# Substitutions in a minibinder against a Nocardia brasiliensis SRPBCC family protein

Target, an SRPBCC family protein from Nocardia brasiliensis (possibly one domain of it): MASVRKELVVDADPAEIWDIIRDFADGPTRMAPGFAVRSALAEPGYRVVDFADGSVLRERLVVIEENERRFVYSIVGGSVTPEHNNACMQVFPHGDGQTRFVWTHDVLPDALAEPFGAAMDNGLAVFGRSISTSTL

Starting design, a 94-residue minibinder: SEEEEDDKLFKELYKQISDVGIPQHTFFLGLLAFHLREALKKGDPEEFYKVLKKIKKKLRKLKKTATGEQKKGIKKVFKQLKKIEKQFKKKQAQ

This is the structural model for those sequences.
Amino acid sequence: MASVRKELVVDADPAEIWDIIRDFADGPTRMAPGFAVRSALAEPGYRVVDFADGSVLRERLVVIEENERRFVYSIVGGSVTPEHNNACMQVFPHGDGQTRFVWTHDVLPDALAEPFGAAMDNGLAVFGRSISTSTL
Amino acid sequence: SEEEEDDKLFKELYKQISDVGIPQHTFFLGLLAFHLREALKKGDPEEFYKVLKKIKKKLRKLKKTATGEQKKGIKKVFKQLKKIEKQFKKKQAQ
């Protein structure tokens, strides 16, 4: 099993970042506008996320932990069906007025680490620009 | 070993896809590269060539709007796909 971990520090309050992340229906398009181009609920506890490049992911909600600002989901289908995936986004304070955003994916087979890591890098680049454009 | 050669070929493919400098399409191409690797491992020529055709089609589409530097990167990806195809043909001949 492979594990990928990415972090981003942004000039926004943790509550503001958490409000985006906890939104299971619209979080992806709010986080990464232009990279994620459509996000919608499917059946209860599932969402479908469409990407600008034509990739599609079907994702199951695992848990939203409000006090910990921890959001866990799993990729279960779409353009790829991992043998195993557990994804976690967590939001932490980082000094005054800043947030440290931590994103992990655990995957099987291990070969998915490269494409998933690349997508996470692009998603974080868009997220950081989106927050900066919103007048940090 | 043959498995080590395959791993080296696909590590280089992922690197060259990333080096093209079109990050918004790296995920799609990366997933196709993953599927190409799985087809090579199974020794399934129908699936291998189906996926290879999809990668080439996407690269040709990206080339239409690519800068000069991006076109250079895309050319390197095509060359790497040629090496992977040669490796697949070598395996099929055994």

On the target, the site combines a helical stretch (Ala111, Leu112, Glu114, Pro115, Phe116, Ala118, Ala119, Asp121, Asn122 and Val126), the strand residues Phe51, Ser55 and Leu57, and the loop residues Gly34, Phe35, Ala52, Asp53, Ser79, Val80 and Pro109. The starting binder meets it mainly through helix 2, with further contacts from helix 1 and the loop between them.

Every structure and binding effect described here is a computational prediction, not a measurement. Each mutant is built on the best design so far, called the current lead, and compared with it.

## Phe34Asn

The binder's Phe34, in helix 2, rests against a nonpolar patch formed by target Val80, Pro109, Ala111 and Leu112. The Phe34Asn mutant's affinity probably sinks far below that of the current lead, which is still the starting design.

The mutant cannot be placed reliably on the target, so there are no new contacts to read. A small polar amide is likely a poor replacement for a broad ring here: it covers less surface, and these side chains offer it no hydrogen bonds. Phe34 stays.

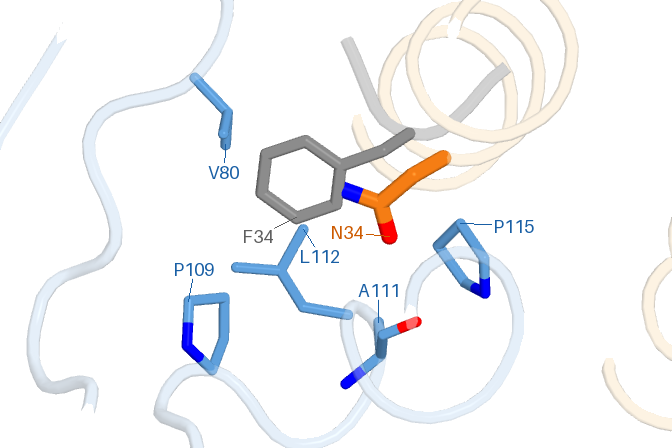
Phe34Asn beside target Val80, Pro109, Ala111, Leu112 and Pro115, with the old side chain in gray, the new one in orange and target residues in blue. Each close-up shows one of several predicted models, with close polar atoms joined by dashes; the description keeps to bonds found in a majority of the models.

## Tyr14Ile

In binder helix 1, Tyr14 lies against target Glu114 and Pro115. One would expect the Tyr14Ile mutant, compared with the current lead, to bind the target more weakly.

Ile14 reaches Glu114 but not Pro115, and binder Leu31 also loses Pro115. A new hydrogen bond from the backbone of binder Pro23 to target Asn122 does not appear to compensate. Aromatic rings stack well on proline, which may be what the shorter, branched isoleucine lacks. Tyr14 is retained.

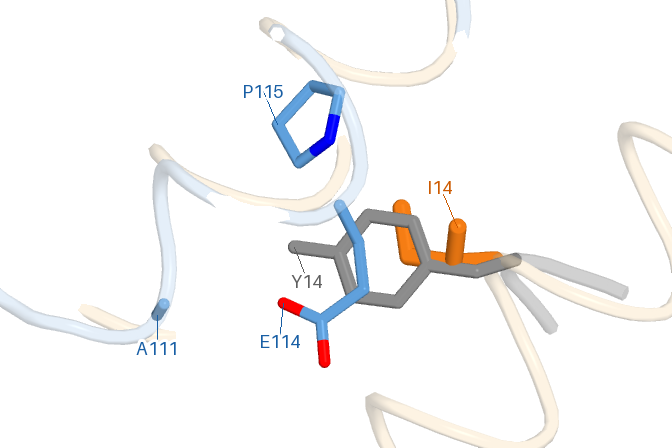
Tyr14Ile with target Ala111, Glu114 and Pro115.

## Gln24Asn

Gln24, in the binder loop before helix 2, only grazes target Asp53 and Asn122. On trying Gln24Asn, binding to the target rises, according to the model.

Asn24 packs against target Phe35 and forms a hydrogen bond with Asn122. The amide group is the same but sits one carbon closer to the backbone, which seems to position it better and leaves less flexibility to lose on binding. This mutant becomes the current lead.

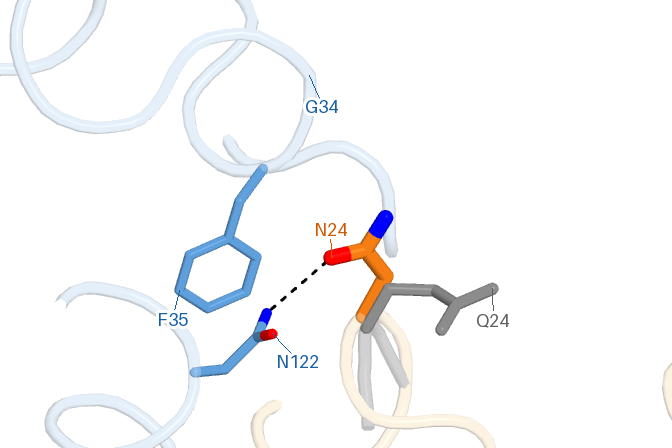
Gln24Asn with target Gly34, Phe35 and Asn122.

## Glu38Met

Glu38, farther along binder helix 2, has no persistent contact with the target. With Glu38Met, the binder is expected to bind about as tightly as the current lead.

Met38 just brushes target Ala111, while binder Leu31 loses its contact with Pro115. The position probably lies too near the rim for a nonpolar side chain to bury much surface. The substitution is not carried forward.

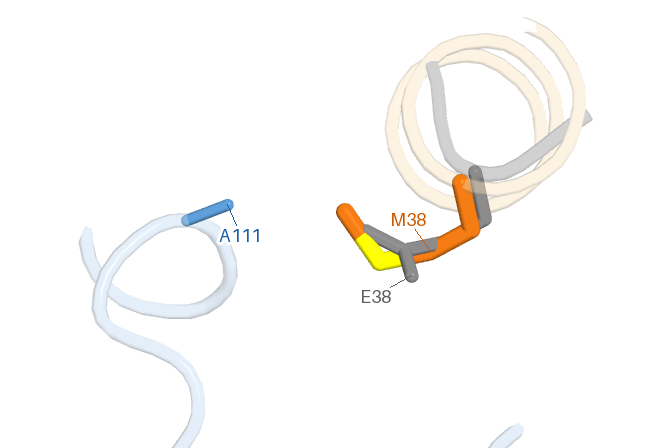
Glu38Met with target Ala111.

## Phe34Val

This substitution puts valine in place of the binder ring that covers target Val80, Pro109, Ala111 and Leu112. The Phe34Val mutant's affinity probably falls far below the current lead's.

Val34 touches Ala111, Leu112 and Pro115 but misses Val80 and Pro109. Elsewhere, binder Phe28 gains target Ser55 and binder Leu31 gains Phe116. Against that, binder Phe27 loses Phe51, and the hydrogen bonds from binder Asn24 to Asn122 and from binder His35 to the Ser79 backbone disappear. Nonpolar character alone seems insufficient: valine cannot span the patch, and the binder apparently settles differently. Phe34 stays.

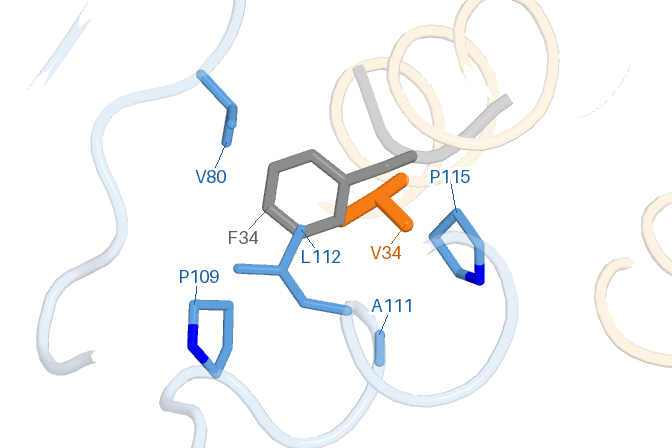
Phe34Val with target Val80, Pro109, Ala111, Leu112 and Pro115.

## Gly73Lys

Gly73 sits in binder helix 4 and makes no lasting contact with the target. One would expect the Gly73Lys mutant to bind much more weakly than the current lead.

Lys73 also stays clear of the target, and the only interface change is that binder Leu31 loses Pro115. That does not explain so large a drop, since the same loss accompanies Glu38Met with little effect. A long side chain might disturb the binder's own helix packing, but this is conjecture. Gly73 is kept.

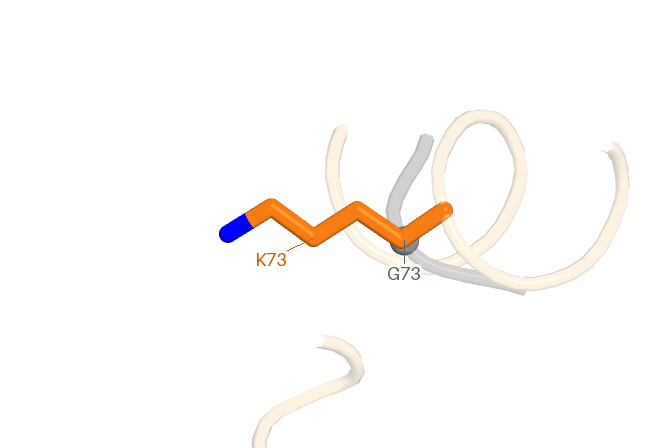
Gly73Lys, with no target residue near enough to be drawn.

## Thr26Val and Phe34Ile

Both positions are in binder helix 2, where Thr26 skims target Ala118 and Phe34 covers Val80, Pro109, Ala111 and Leu112. With Thr26Val and Phe34Ile tried together, modelled binding drops sharply.

No dependable bound arrangement emerges. Isoleucine, like valine, is branched near the backbone and has no ring, so the result fits the earlier losses at position 34. The effect of Thr26Val cannot be separated out, however. Neither substitution is kept.

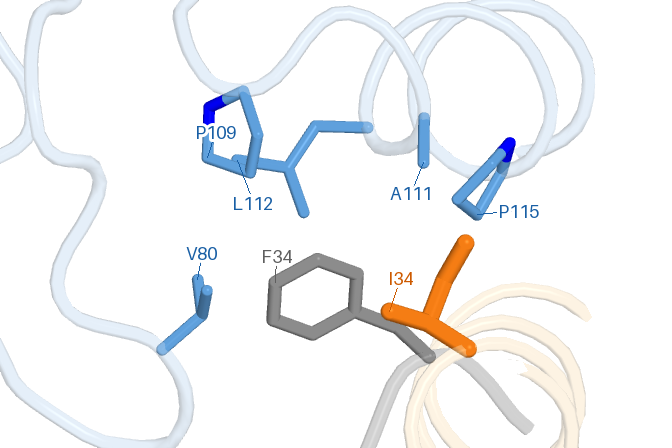
Phe34Ile with target Val80, Pro109, Ala111, Leu112 and Pro115.

## Asn24Gln and Leu31Ile

Binder Asn24 packs against target Phe35 and hydrogen-bonds to Asn122, while Leu31, in helix 2, contacts Val80 and Pro115. With Asn24Gln and Leu31Ile, the binder is expected to bind less tightly than the current lead.

Gln24 returns to its glancing contact with Asp53 and Asn122. Ile31 keeps Val80 and exchanges Pro115 for Ser79. Undoing the earlier gain at position 24 could account for the decline by itself, so this mutant says little about isoleucine at 31. The lead is unchanged.

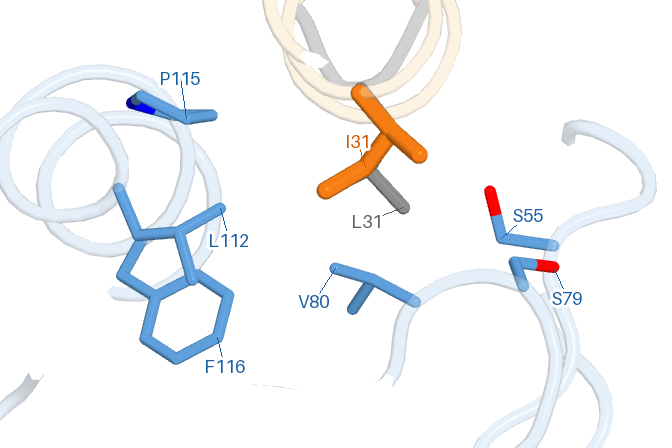
Leu31Ile with target Ser55, Ser79, Val80, Leu112, Pro115 and Phe116.

## Leu31Tyr and Lys58His

Binder Leu31 sits between target Val80 and Pro115, and Lys58, in helix 3, makes only marginal contact with Asp53. The affinity of the mutant carrying Leu31Tyr and Lys58His probably sinks far below the current lead's.

The model finds no convincing way to dock it. Tyrosine may be too bulky for the space leucine occupies, and histidine gives up most of lysine's positive charge near an aspartate. This pair alone cannot show which matters more, and both substitutions are dropped.

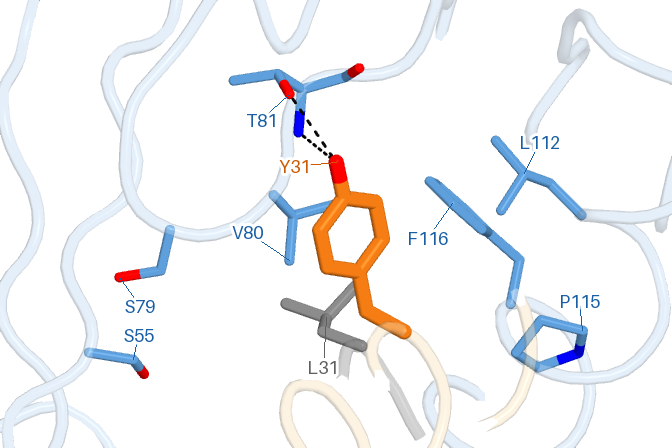
Leu31Tyr with target Ser55, Ser79, Val80, Leu112, Pro115 and Phe116.

## Phe27Tyr and Phe34Ala

In binder helix 2, Phe27 nestles among target Phe51, Ser55, Leu57, Pro115, Phe116 and Ala119, while Phe34 covers the patch around Val80 and Leu112. One would expect the mutant with Phe27Tyr and Phe34Ala to bind far more weakly than the current lead.

Its position on the target is left uncertain. Alanine removes the ring at 34, which could be enough given the single substitutions there. A hydroxyl at 27 may also be costly to bury in a mostly nonpolar pocket, but that effect is not isolated. Both phenylalanines stay.

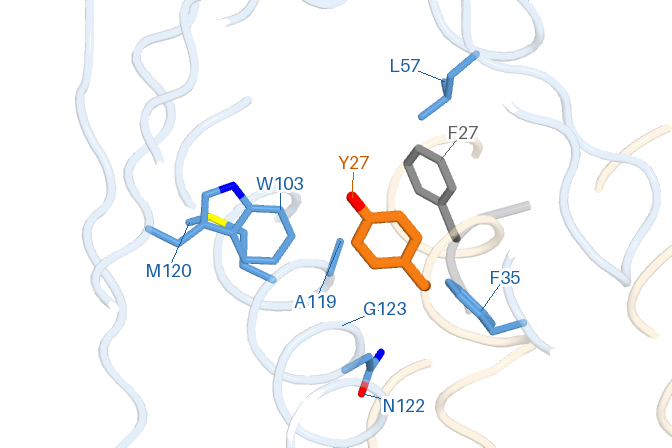
Phe27Tyr with target Phe35, Leu57, Trp103, Ala119, Met120 and Asn122.

## Pro23Glu and Phe34Ile

Pro23, in the binder loop, packs against target Asn122 and hydrogen-bonds to it through the backbone. Phe34 rests on Val80, Pro109, Ala111 and Leu112. On trying Pro23Glu with Phe34Ile, binding falls steeply in the model.

No trustworthy complex is obtained. Both mutants containing Phe34Ile fare this way despite different accompanying substitutions, which points toward the missing ring. Glutamate could also loosen a loop that proline stiffens, though its share is unknown. The lead stands.

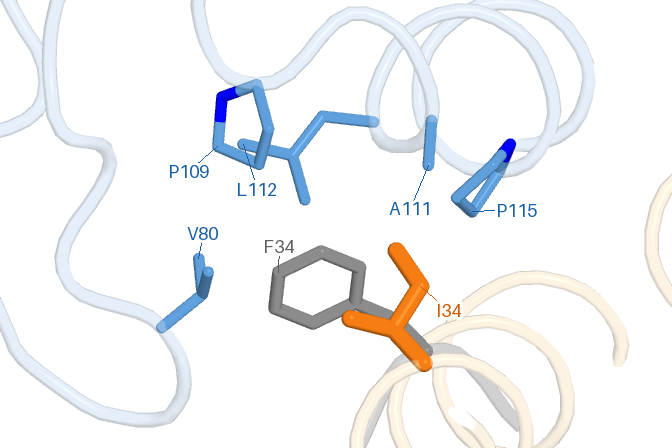
Phe34Ile, from the mutant that also carries Pro23Glu, with target Val80, Pro109, Ala111, Leu112 and Pro115.

## Lys58His

Here the substitution in binder helix 3 is made alone, at the lysine that lightly touches target Asp53. With Lys58His, the binder is expected to bind less tightly than the current lead.

His58 touches Asp53 just as lightly, so the contacts offer no explanation. Weaker electrostatic attraction to the aspartate is one possibility. The decline is milder than when Leu31Tyr is also present, suggesting that the tyrosine adds a penalty of its own. Lys58 is retained.

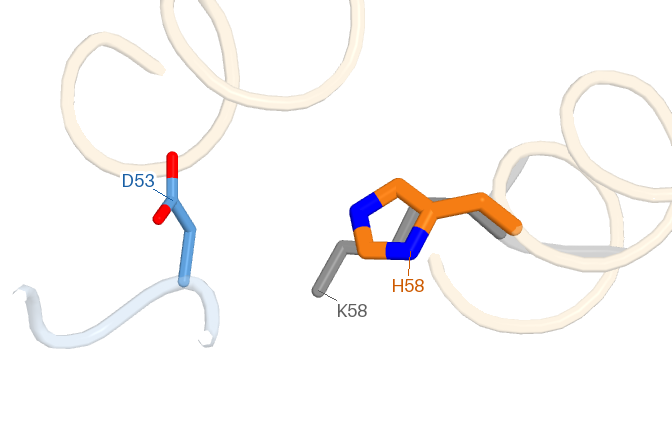
Lys58His with target Asp53.

## Pro23Arg

Binder Pro23 meets target Asn122 through packing and a backbone hydrogen bond. The Pro23Arg mutant's affinity probably slips below the current lead's.

Arg23 preserves both interactions but brings its positive charge close to target Arg129, and the neighboring binder Asn24 loses its hydrogen bond to Asn122. Charge repulsion and a more flexible loop are both plausible causes. Pro23 stays.

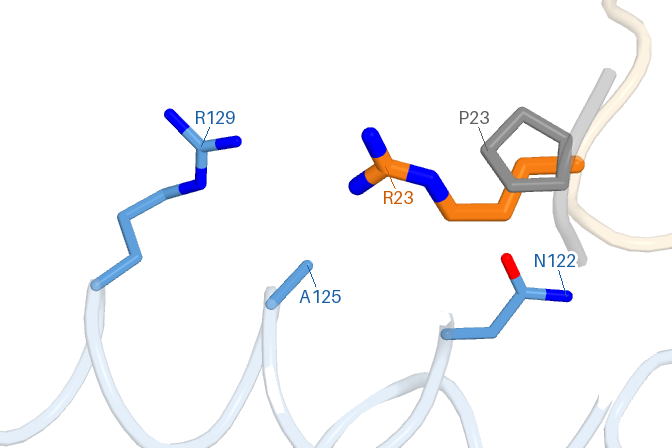
Pro23Arg with target Asn122, Ala125 and Arg129.

## Phe27Thr

Binder Phe27 fills the pocket between the target's strands and helix, lined by Phe51, Ser55, Leu57, Pro115, Phe116 and Ala119. One would expect the Phe27Thr mutant to bind much more weakly than the current lead.

The prediction yields no well-defined binding mode. Threonine is small and partly polar, and would probably leave much of the pocket empty. Because this substitution is made alone, it supports Phe27 as an anchor of the interface, and the phenylalanine is kept.

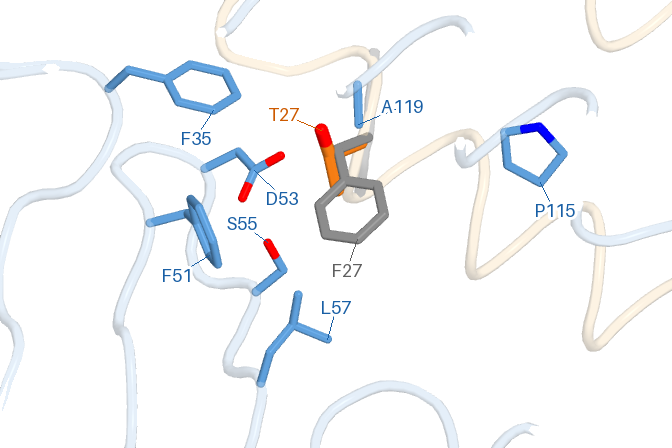
Phe27Thr with target Phe35, Phe51, Asp53, Ser55, Leu57, Pro115 and Ala119.

## Ser18Lys and Arg37Gln

Ser18, in binder helix 1, is in faint contact with target Ala118, and Arg37, in helix 2, packs against Ala111. With Ser18Lys and Arg37Gln tried together, predicted binding rises.

Lys18 now lies against Ala118, Gln37 only brushes Ala111, and binder Asn24 gains a hydrogen bond to the backbone of target Gly34. Lysine's length and positive charge may suit a helix face bearing target Glu114 and Asp121, but neither substitution can be credited separately. Both are carried forward in the new current lead.

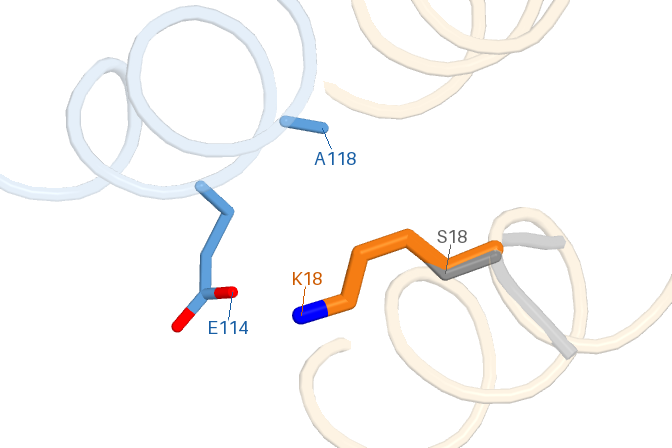
Ser18Lys with target Glu114 and Ala118.

## Phe28Leu

Phe28, in binder helix 2, packs against target Asp53 and makes a backbone hydrogen bond to it. With Phe28Leu, the binder is expected to bind more tightly than the current lead.

Leu28 keeps both interactions and adds Ser55. Binder Phe27 gains target Phe35 and its own backbone hydrogen bond to Asp53 while losing Ser55. Binder His25 shifts from Asp53 to Ala52, and Lys18 no longer packs against Ala118. The smaller leucine may let the start of helix 2 seat better against Asp53, whose negative charge suits the backbone NH groups exposed there. This mutant becomes the current lead.

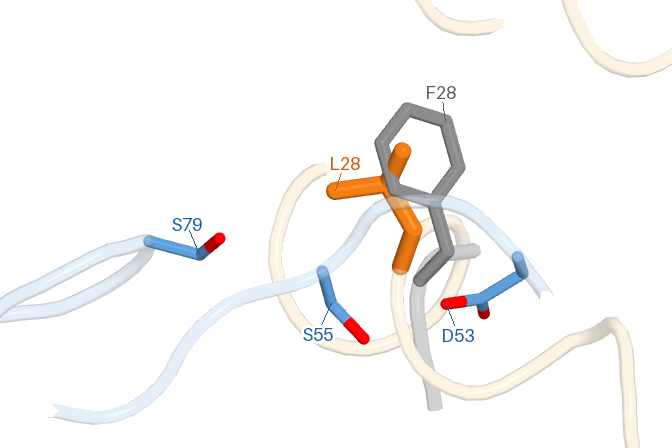
Phe28Leu with target Asp53, Ser55 and Ser79.

## Phe34Tyr

This substitution adds a hydroxyl to the binder ring lying on target Val80, Pro109, Ala111 and Leu112. The Phe34Tyr mutant's affinity probably stays about level with the current lead's.

Tyr34 contacts the same residues, and its hydroxyl brings no evident benefit or penalty. Set beside the asparagine and valine mutants, this suggests that the broad aromatic ring is what the patch requires. With no clear gain, Phe34 remains.

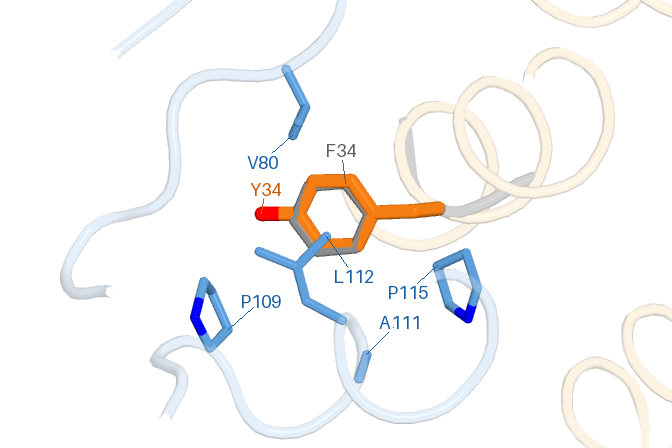
Phe34Tyr with target Val80, Pro109, Ala111, Leu112 and Pro115.

## The resulting design

The best design overall carries Ser18Lys, Gln24Asn, Phe28Leu and Arg37Gln. It is predicted to bind far better than the starting design, with a confidently modelled interface in which binder Lys18 forms a salt bridge with target Asp121.

Final sequence: SEEEEDDKLFKELYKQIKDVGIPNHTFLLGLLAFHLQEALKKGDPEEFYKVLKKIKKKLRKLKKTATGEQKKGIKKVFKQLKKIEKQFKKKQAQ

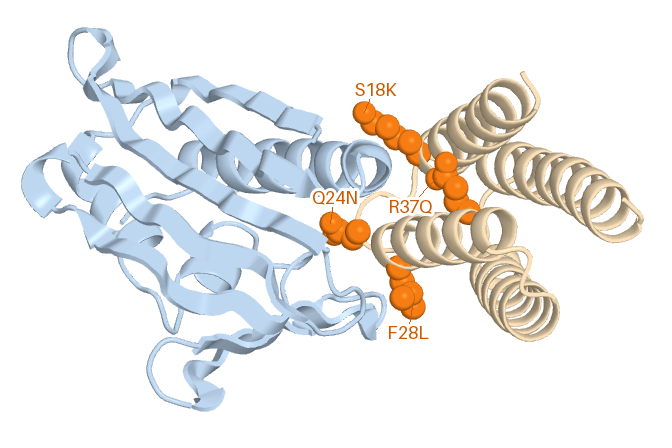
The whole final complex, with the target in pale blue, the binder in pale orange and the side chains that differ from the start as orange spheres.

## What this target wants from a binder

The predictions favor two aromatic anchors on binder helix 2: phenylalanine at 27, against target Phe35, Phe51, Leu57 and Ala119, and phenylalanine or tyrosine at 34, over Val80, Pro109, Ala111 and Leu112. Between them, leucine suits position 28 beside target Asp53 and Ser55, and position 31 against Val80, Pro115 and Phe116. Binder His35 hydrogen-bonds to the target's Ser79 backbone, though no mutant tests it.

Around this core, the models prefer tyrosine at binder position 14 over target Pro115, proline at 23 against Asn122, and the short amide of asparagine at 24, bridging Gly34 and Asn122. Lys18 and Gln37 are favored as a pair.

The predictions argue against small or branched side chains at the anchors, arginine at 23 near target Arg129, and probably tyrosine at 31. They also favor keeping binder Lys58 and Gly73, where substitutions lower predicted binding despite little or no contact with the target.